Researcher: The surface this antibody Fv covers is mostly a group of beta strands and their connecting loops on the UPF0125 protein CGU29_11225, from Pseudomonadota. Numbering runs sequentially along each chain.

Target: MKIEVIYAGRQRQAIVAVNVEDDASIEAAIRKSGILQQFPEIDLASQKVGIFGKPKPLDTLLKAGDRIEIYRPAMAGARKRSGGDEADSE

Starting Fv: VH: EVQLVESGGGLVQPGRSLRLSCAASGFTFSDHNMHWARQVPGKGLEWVSGIQSQGGSAEYADSVKGRFAMSRDNAKNSLYLEMNSLRTEDTALYYCAKEALVTTNSLNSGLDVWGQGTTVTVSS VL: DIQMTQSPSSLSASVGDRVTITCRASQSVLIFLSWYQQKPGKAPKLLINSISNLQSGVPPWFSGSGSGTDFTLTISSLQPEDFATYYCQQSRLRRQTFGQGTKVEIK

Co-folded model of the target and the binder:
Amino acid sequence: MKIEVIYAGRQRQAIVAVNVEDDASIEAAIRKSGILQQFPEIDLASQKVGIFGKPKPLDTLLKAGDRIEIYRPAMAGARKRSGGDEADSE
Amino acid sequence: EVQLVESGGGLVQPGRSLRLSCAASGFTFSDHNMHWARQVPGKGLEWVSGIQSQGGSAEYADSVKGRFAMSRDNAKNSLYLEMNSLRTEDTALYYCAKEALVTTNSLNSGLDVWGQGTTVTVSS
Amino acid sequence: DIQMTQSPSSLSASVGDRVTITCRASQSVLIFLSWYQQKPGKAPKLLINSISNLQSGVPPWFSGSGSGTDFTLTISSLQPEDFATYYCQQSRLRRQTFGQGTKVEIK
């Protein structure tokens, strides 16, 4: 199944298409896409990911046509505001 | 040349059904997500539905969800919209549109090719 | 769902004017913001994708800018062929939405 993986940083951005098995996880698709090699600054331990604007665990199973979003790193000591977090905006 | 041609529009009474078709040519249809949009004359654009390149799940605007069913036949390079329980507010010009491919060198996901549309009029 | 609000709904301008159209999203759309031009009786034409990426054949006096929830289409020197209606669109979510449109008319 075809999956899109997006890194939308403030300075650097990419969308990569990848074909994965029907039971692939978010993490599996990210690693197969090659986006981690293109952007070595991505650290999945500290950065949230999501599907179509909704944060998801890395072990979430994908559906055909899903678009994975890799969000900017959380700032150390940042406080979450009501109605949003850094995954939804700059 | 990339081309989308809609057909199947017409005049129908409220509560009836209509099936729109979109014939695609000039590109690898099975690689592209496809969409329907509509426009009441003199009004703005409204996204209606979208379907992924290999079929599977379709998504719908709230205004049509449960009444419209979008499908595609990749072997025939064709996109369909089954419109059931039609209402007067469904009266519009219906467009078929192609989503651009995403590549490692392009952040392009807009609707880059549109048909000329087919008119649906729902009236007593 | 993400609501897209354009401003103004219409404007009148002269050839050579700088025109600015804004689009505000009810939540972040990341990079998934496109601009379309539509002339009467014609299908919409994609002008700009991914906030600022001009499509092939689009004149260089068009530009797009913004981030997150606030976006701007700029026509730096309006030409006679640029009188049209302009739409923004988010495609971050599966359910996409257009702005209501901005009609640019000759003064």
């Amino acid at each position: 199944m075809k999956i899109e993986v997006i890194y939308a940083g403030r300075q650097r951005q990419a969308i990569v298409a990848v074909n994965v098995e029907d039971d692939a996880s978010i993490e599996a698709a990210i690693r197969k896409s090659g986006i981690l090699q293109q952007f070595p600054e991505i650290d999945l331990a500290s950065q949230k990911v999501g599907i179509f604007g909704k944060p998801k665990p890395l072990d979430t199973l994908l559906k055909a046509g899903d678009r994975i979003e890799i969000y900017r790193p959380a700032m150390a000591g940042a406080r979450k505001r009501s109605g949003g977090d850094e995954a939804d905006s700059e | 040349e990339v081309q989308l041609v809609e057909s199947g529009g017409g005049l129908v009474q409220p509560g009836r059904s209509l099936r729109l078709s979109c014939a695609a040519s000039g590109f690898t249809f099975s690689d592209h997500n496809m969409h329907w949009a509509r426009q009441v004359p003199g009004k703005g654009l409204e996204w209606v539905s979208g379907i992924q390149s290999q079929g599977g799940s379709a998504e719908y605007a709230d205004s049509v969800k449960g009444r419209f069913a979008m499908s595609r036949d990749n072997a025939k390079n064709s996109l369909y919209l089954e419109m059931n329980s039609l209402r007067t507010e469904d009266t519009a010009l219906y467009y078929c549109a192609k989503e651009a491919l995403v590549t490692t060198n392009s952040l392009n996901s807009g609707l880059d090719v549109w048909g000329q549309g087919t008119t649906v009029t729902v009236s007593s | 769902d993400i609501q897209m609000t354009q401003s103004p709904s219409s404007l009148s301008a002269s050839v050579g004017d700088r025109v600015t159209i804004t689009c505000r999203a009810s939540q972040s759309v990341l990079i998934f913001l496109s601009w379309y031009q539509q002339k009467p009786g014609k299908a919409p034409k994609l002008l700009i994708n991914s906030i600022s990426n001009l499509q092939s054949g689009v004149p260089p006096w068009f530009s797009g800018s913004g981030s997150g929830t606030d976006f701007t289409l700029t026509i730096s020197s309006l030409q006679p062929e640029d009188f049209a209606t302009y739409y923004c669109q988010q495609s971050r979510l599966r359910r996409q939405t257009f702005g209501q449109g901005t009609k640019v008319e000759i003064k």

Modeller: The structures are computed, and every change in binding is a prediction about the modelled interface, not a measurement. Initially, both chains pack around the target's I15, while VL CDR3 meets its charged D66, R67 and E69.

Researcher: Take VH V102F + VL R92Y. V102 packs against target I15, and R92 forms a salt bridge with E69 and a backbone hydrogen bond to R67. Would this variant lose grip?

Modeller: Yes, its predicted grip loosens, and no reliable pose emerges. Tyrosine cannot supply the charge that pairs with E69, a plausible cause, though the phenylalanine may also contribute.

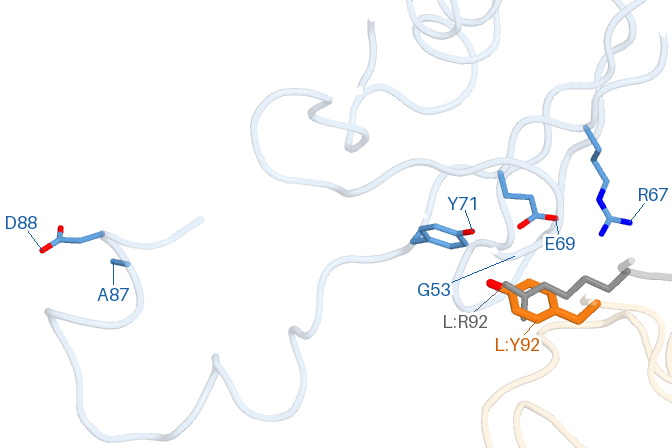
VL R92Y near target R67, E69 and D88, with the old side chain gray, the new one orange and target residues blue. Only one of the repeated predictions is pictured each time, with dashes for its possible hydrogen bonds; only those that persist from model to model count as bonds in the text.

Researcher: VL R94 lies against target F52 and pairs with D66. Is R94Y bad news for binding?

Modeller: Yes, bad news in the prediction, with the placement left uncertain. Arginine offers both a long stem for packing and a positive tip. Tyrosine might manage the packing, so the missing charge is the likelier problem.

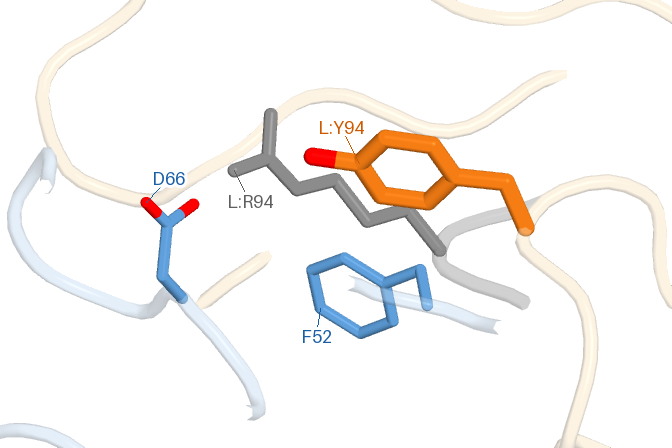
VL R94Y beside target F52 and D66.

Researcher: VH Q52 hydrogen bonds to the target's A64 backbone and rests on G65, while VL S91 makes a backbone hydrogen bond to R67. After VH Q52Y + VL S91D, does the binder attach better?

Modeller: No, it is predicted to attach less well, and the pose is too doubtful to read. A ring could crowd the target's loop, or aspartate could be awkward in this acid-rich neighbourhood.

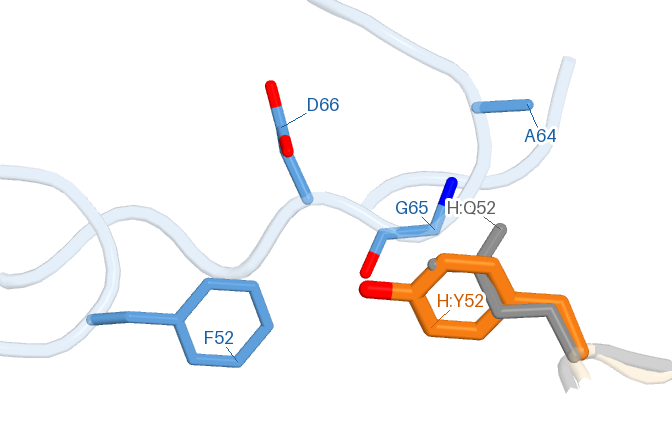
VH Q52Y, overlaid on the template's pose, with target A64, G65 and D66.

Researcher: Next is VL R92S + L93Y. R92 engages target R67 and E69, and L93 only grazes F52. Should we anticipate weaker binding than with the template, our best design so far?

Modeller: Yes, weaker binding is expected, without a dependable pose. Serine is short and neutral, so losing the E69 salt bridge is again a suspect, although L93Y's share is unknown.

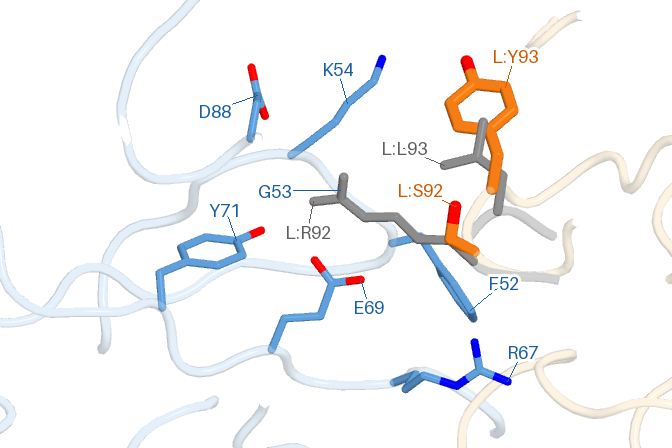
VL R92S + L93Y, overlaid on the template's pose, near target F52, R67 and E69.

Researcher: Say we engineer in VH V102Y + T103V, where V102 packs on target I15 and T103 brushes it. Gain, loss or no real change?

Modeller: No real change is predicted, so the template stays. Y102 keeps I15, reaches E4 and hydrogen bonds to R67, while V103 remains marginal. VH N105 gains a backbone-to-backbone bond with I15, but VH Q52 loses its bond to A64. The gains and losses may cancel, and position 102 apparently has room for a ring.

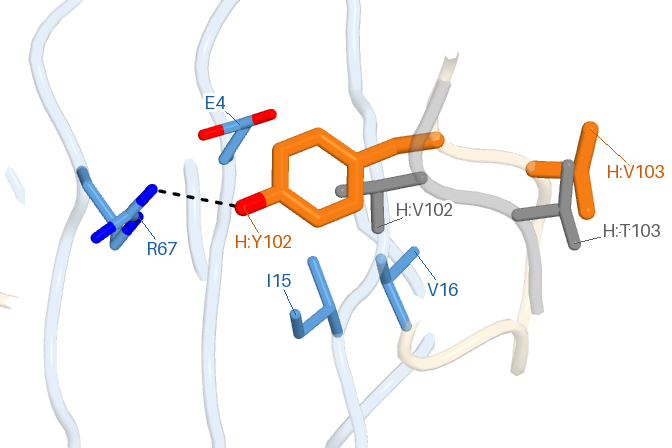
VH V102Y + T103V with target E4, I15 and R67.

Researcher: VH V102 and VL I31 both contact target I15, and I31 also meets Q13. What does VH V102I + VL I31F do to affinity?

Modeller: It raises the predicted affinity, and this becomes the template. F31 spreads across target I6, A8, Q13 and I15, and I102 adds E4 to its packing. VH N105 bonds to the I15 backbone and to Q38, while VH Q52 lets go of A64. Fuller burial of the strands' hydrophobic side chains probably helps, though neither mutation can take sole credit.

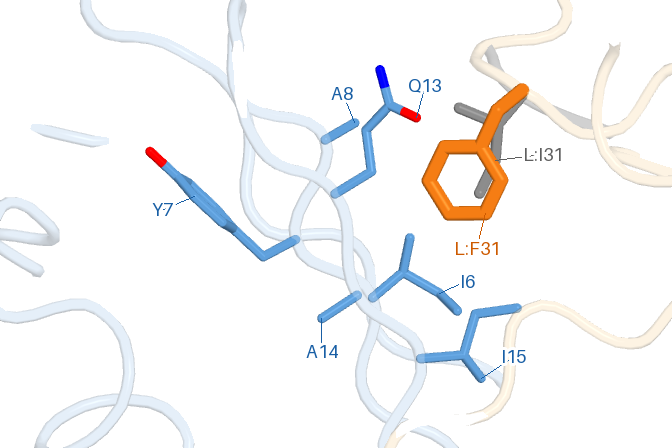
VL I31F with target I6, A8, Q13 and I15.

Researcher: Now VL S28Y + F32W. S28 has no lasting contact, and F32 sits against target I6, I15 and R67. Would the grip loosen?

Modeller: Yes, the predicted grip loosens sharply, and the complex has no convincing arrangement. Tryptophan may be too bulky for a spot already enclosed by three target residues, but Y28 cannot be ruled out.

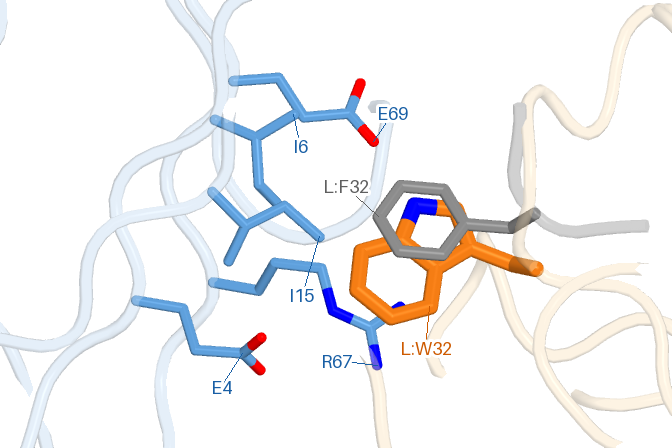
VL F32W with target I6, I15 and R67.

Researcher: In this template, VL R92 still forms its salt bridge with target E69. Is R92W bad news?

Modeller: Yes, very bad news for predicted binding, with no trustworthy pose. This mutation stands alone, so the loss belongs to position 92. Tyrosine, serine and tryptophan differ widely in size but all lack a positive charge, which suggests that the charge matters.

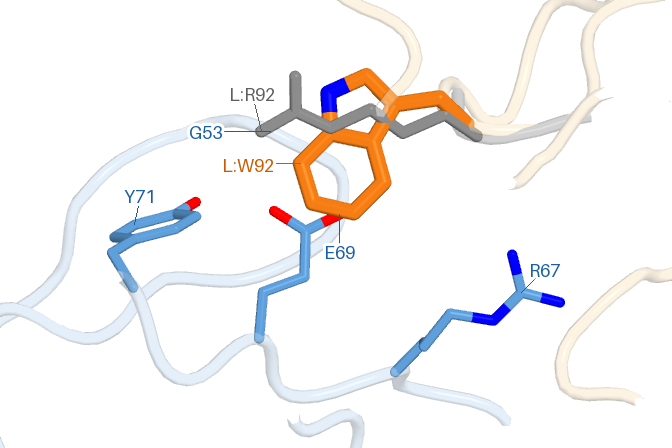
VL R92W, overlaid on the template's pose, near target R67, E69 and Y71.

Researcher: Neither VH Q54 nor VH E99 touches the target consistently. After Q54E + E99D, does the binder attach better?

Modeller: Yes, it attaches better in the model, and both mutations are carried forward. E54 packs on target M1 and K2 and hydrogen bonds to the K2 backbone, although VH N105 loses its backbone bond with I15. Carboxylate is a good acceptor for a backbone amide, making this foothold the likely benefit. D99 stays out of steady contact, but could act indirectly.

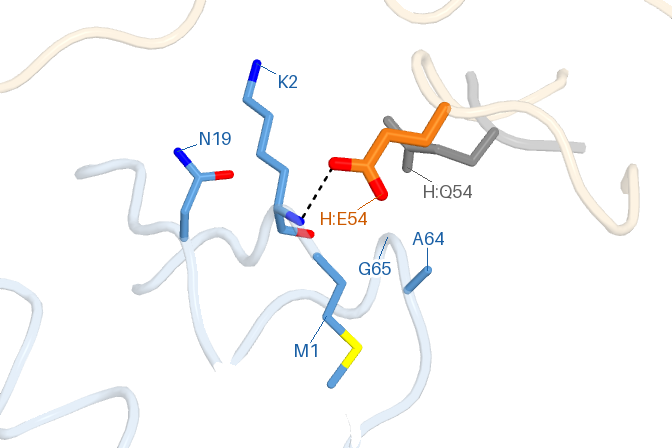
VH Q54E with target M1 and K2.

Researcher: Consider VH L107S + VL F31L. L107 packs on target Q13 and A14, and F31 covers I6, A8, Q13 and I15. Would one anticipate weaker binding?

Modeller: Yes, much weaker binding is expected. L31 reaches only Q13 and I15, and S107 now meets I15. VH Q52 regains its bond to A64, but VH E54 loses K2 and VL L30 loses A8. Shrinking two hydrophobic side chains together probably leaves the strands poorly covered.

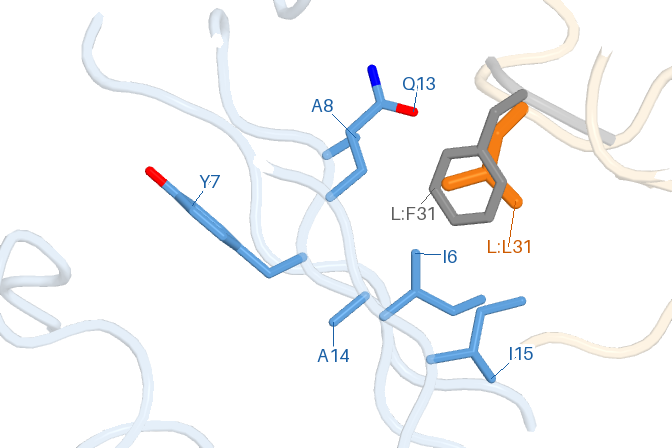
VL F31L with target I6, A8, Q13 and I15.

Researcher: Say we make VL F32L, replacing the ring that packs on target I6, I15 and R67. Gain, loss or no real change?

Modeller: A predicted gain, giving a new template. L32 only skims those three residues. However, VH I102 now reaches target A17 and VH S106 forms a backbone-to-backbone bond with I15, while VH E54 stops packing on K2. The smaller side chain may let VH CDR3 settle against the strand, which would fit the loss in the variant carrying tryptophan here.

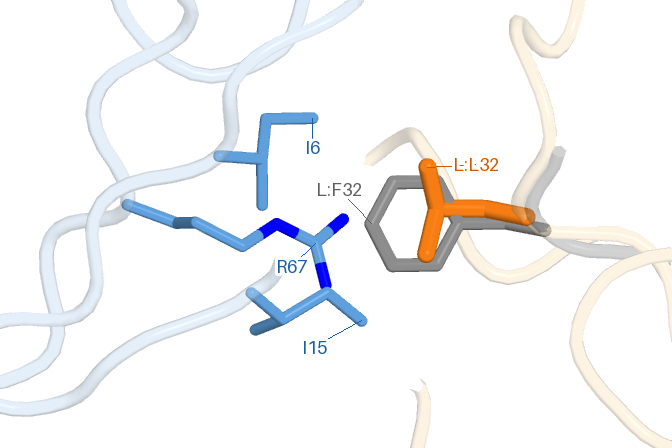
VL F32L with target I6, I15 and R67.

Researcher: VL S28 just brushes target A87, and VL F31 spans I6, A8, Q13 and I15. What does S28R + F31Y do to affinity?

Modeller: It lowers the predicted affinity greatly. R28 forms a salt bridge with target D88 but comes near the like charge of R72. Y31 keeps only A8 and Q13. VH L101 picks up I15, yet VH I102 loses E4, I15 and V16. The added hydroxyl may suit this hydrophobic patch poorly, though R28 could also be displacing the binder.

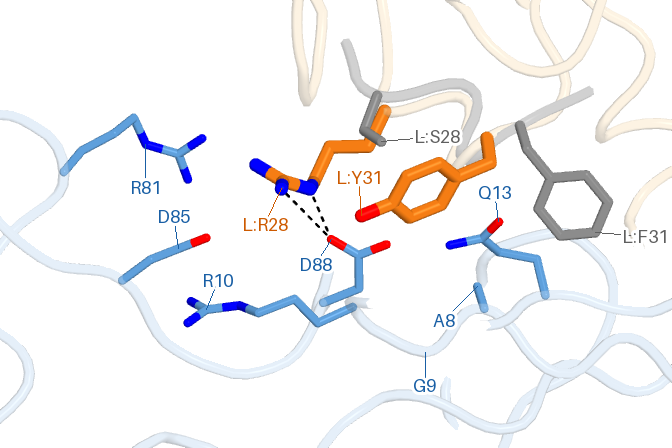
VL S28R + F31Y with target A8, Q13 and D88.

Researcher: Then VH E54R + VL L93I. E54 contacts target M1 and bonds to the K2 backbone, while L93 lightly touches F52, G53 and R67. Would this variant lose grip?

Modeller: Yes, a great deal of its predicted grip. R54 finds no stable contact, and I93 stays peripheral, grazing F52 and R67. The charge reversal is the likelier cause, since arginine cannot replace glutamate as an acceptor and may be repelled by the target's lysine.

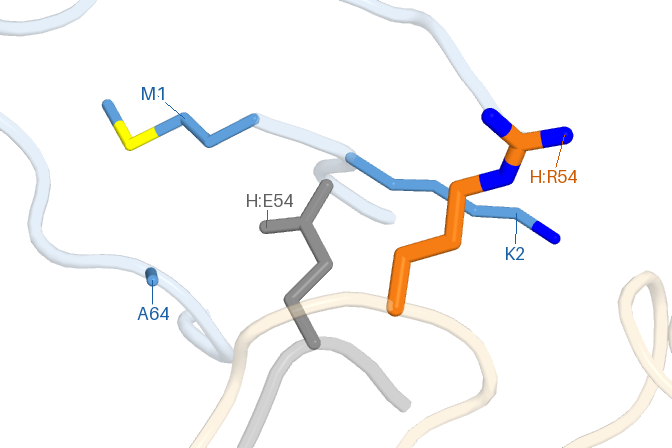
VH E54R with target M1, K2 and A64.

Researcher: VH S53 is in faint contact with target K2, and VH T103 pairs its backbone with that of A17. Is S53Y + T103R bad news?

Modeller: Yes, the predicted binding falls steeply, and the pose shifts. Y53 still only brushes K2, while R103 trades A17 for a backbone bond to K2. VH T104 bonds to target E4, and VH N105 to K2 and E4. Meanwhile VH D31 and E54 lose their bonds to K2, and VH I102 leaves E4. The larger side chains seem to push CDR3 out of register, and the new bonds apparently do not compensate.

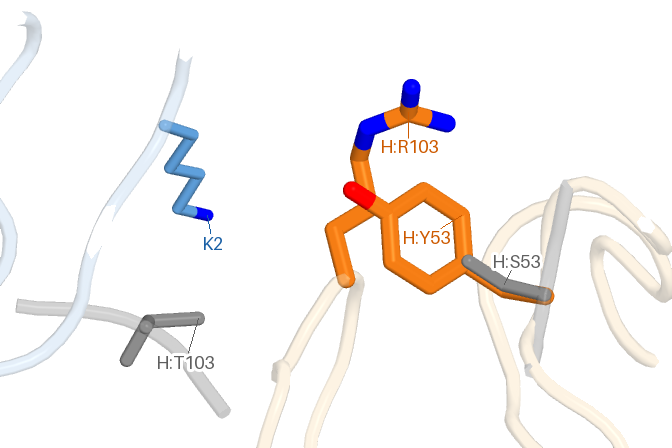
VH S53Y + T103R near target K2, with the old binder overlaid on the new pose.

Researcher: VH I102 packs on target E4, I15, V16 and A17, and VH N105 sits loosely by I15, V16 and Q38. After I102V + N105V, does the binder attach better?

Modeller: Yes, it is predicted to attach better, and both mutations are kept. V102, the original residue, retains all that packing and adds a backbone bond to K2. V105 packs on target V16, Q38 and F39, although VH L107 loses A14. Valine plausibly suits this largely nonpolar spot better than asparagine, but the two mutations' contributions cannot be separated.

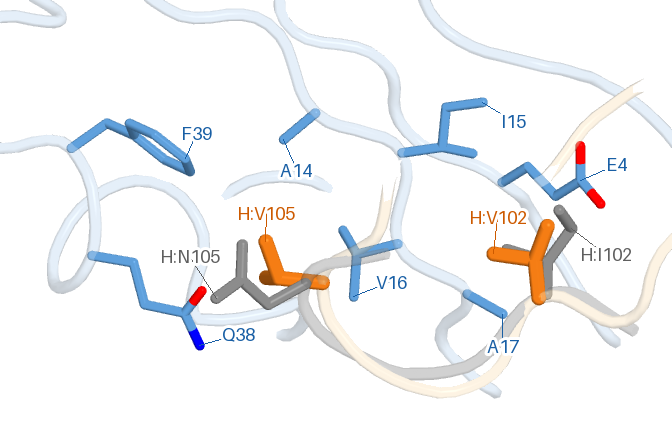
VH I102V + N105V with target I15, V16, A17, Q38 and F39.

Researcher: Which design comes out best overall?

Modeller: That last variant, which carries VH Q54E + E99D + N105V and VL I31F + F32L relative to the start. Its predicted binding is far better, and its interface is modelled with confidence.

Final Fv: VH: EVQLVESGGGLVQPGRSLRLSCAASGFTFSDHNMHWARQVPGKGLEWVSGIQSEGGSAEYADSVKGRFAMSRDNAKNSLYLEMNSLRTEDTALYYCAKDALVTTVSLNSGLDVWGQGTTVTVSS VL: DIQMTQSPSSLSASVGDRVTITCRASQSVLFLLSWYQQKPGKAPKLLINSISNLQSGVPPWFSGSGSGTDFTLTISSLQPEDFATYYCQQSRLRRQTFGQGTKVEIK

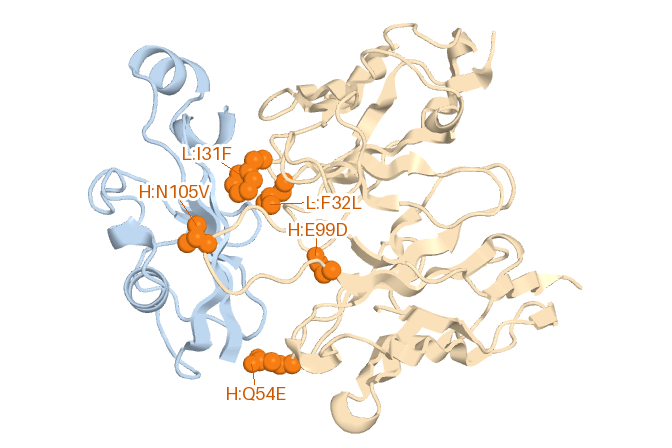
The final complex, with the target pale blue, the binder pale orange and side chains that differ from the start shown as orange spheres.

Researcher: What does this target want from a binder?

Modeller: The predictions favor arginines at VL 92 and 94, facing target E69 and D66, with VL S91 bonded to R67. These positions have the clearest support from single mutations, along with VL 32, where leucine does better than phenylalanine.

Variants with paired mutations suggest the rest. They favor phenylalanine at VL 31 over target I6, A8 and I15, and glutamate at VH 54 beside M1 and K2. In VH CDR3, they favor compact hydrophobic residues at 102 and 105 and leucine at 107, with the backbones of T103 and S106 paired to target A17 and I15.

The changes to avoid are neutral replacements for those arginines and, less certainly, a positive charge at VH 54, leucine or tyrosine at VL 31, and extra bulk at VL 32 or at VH 53 and 103 together.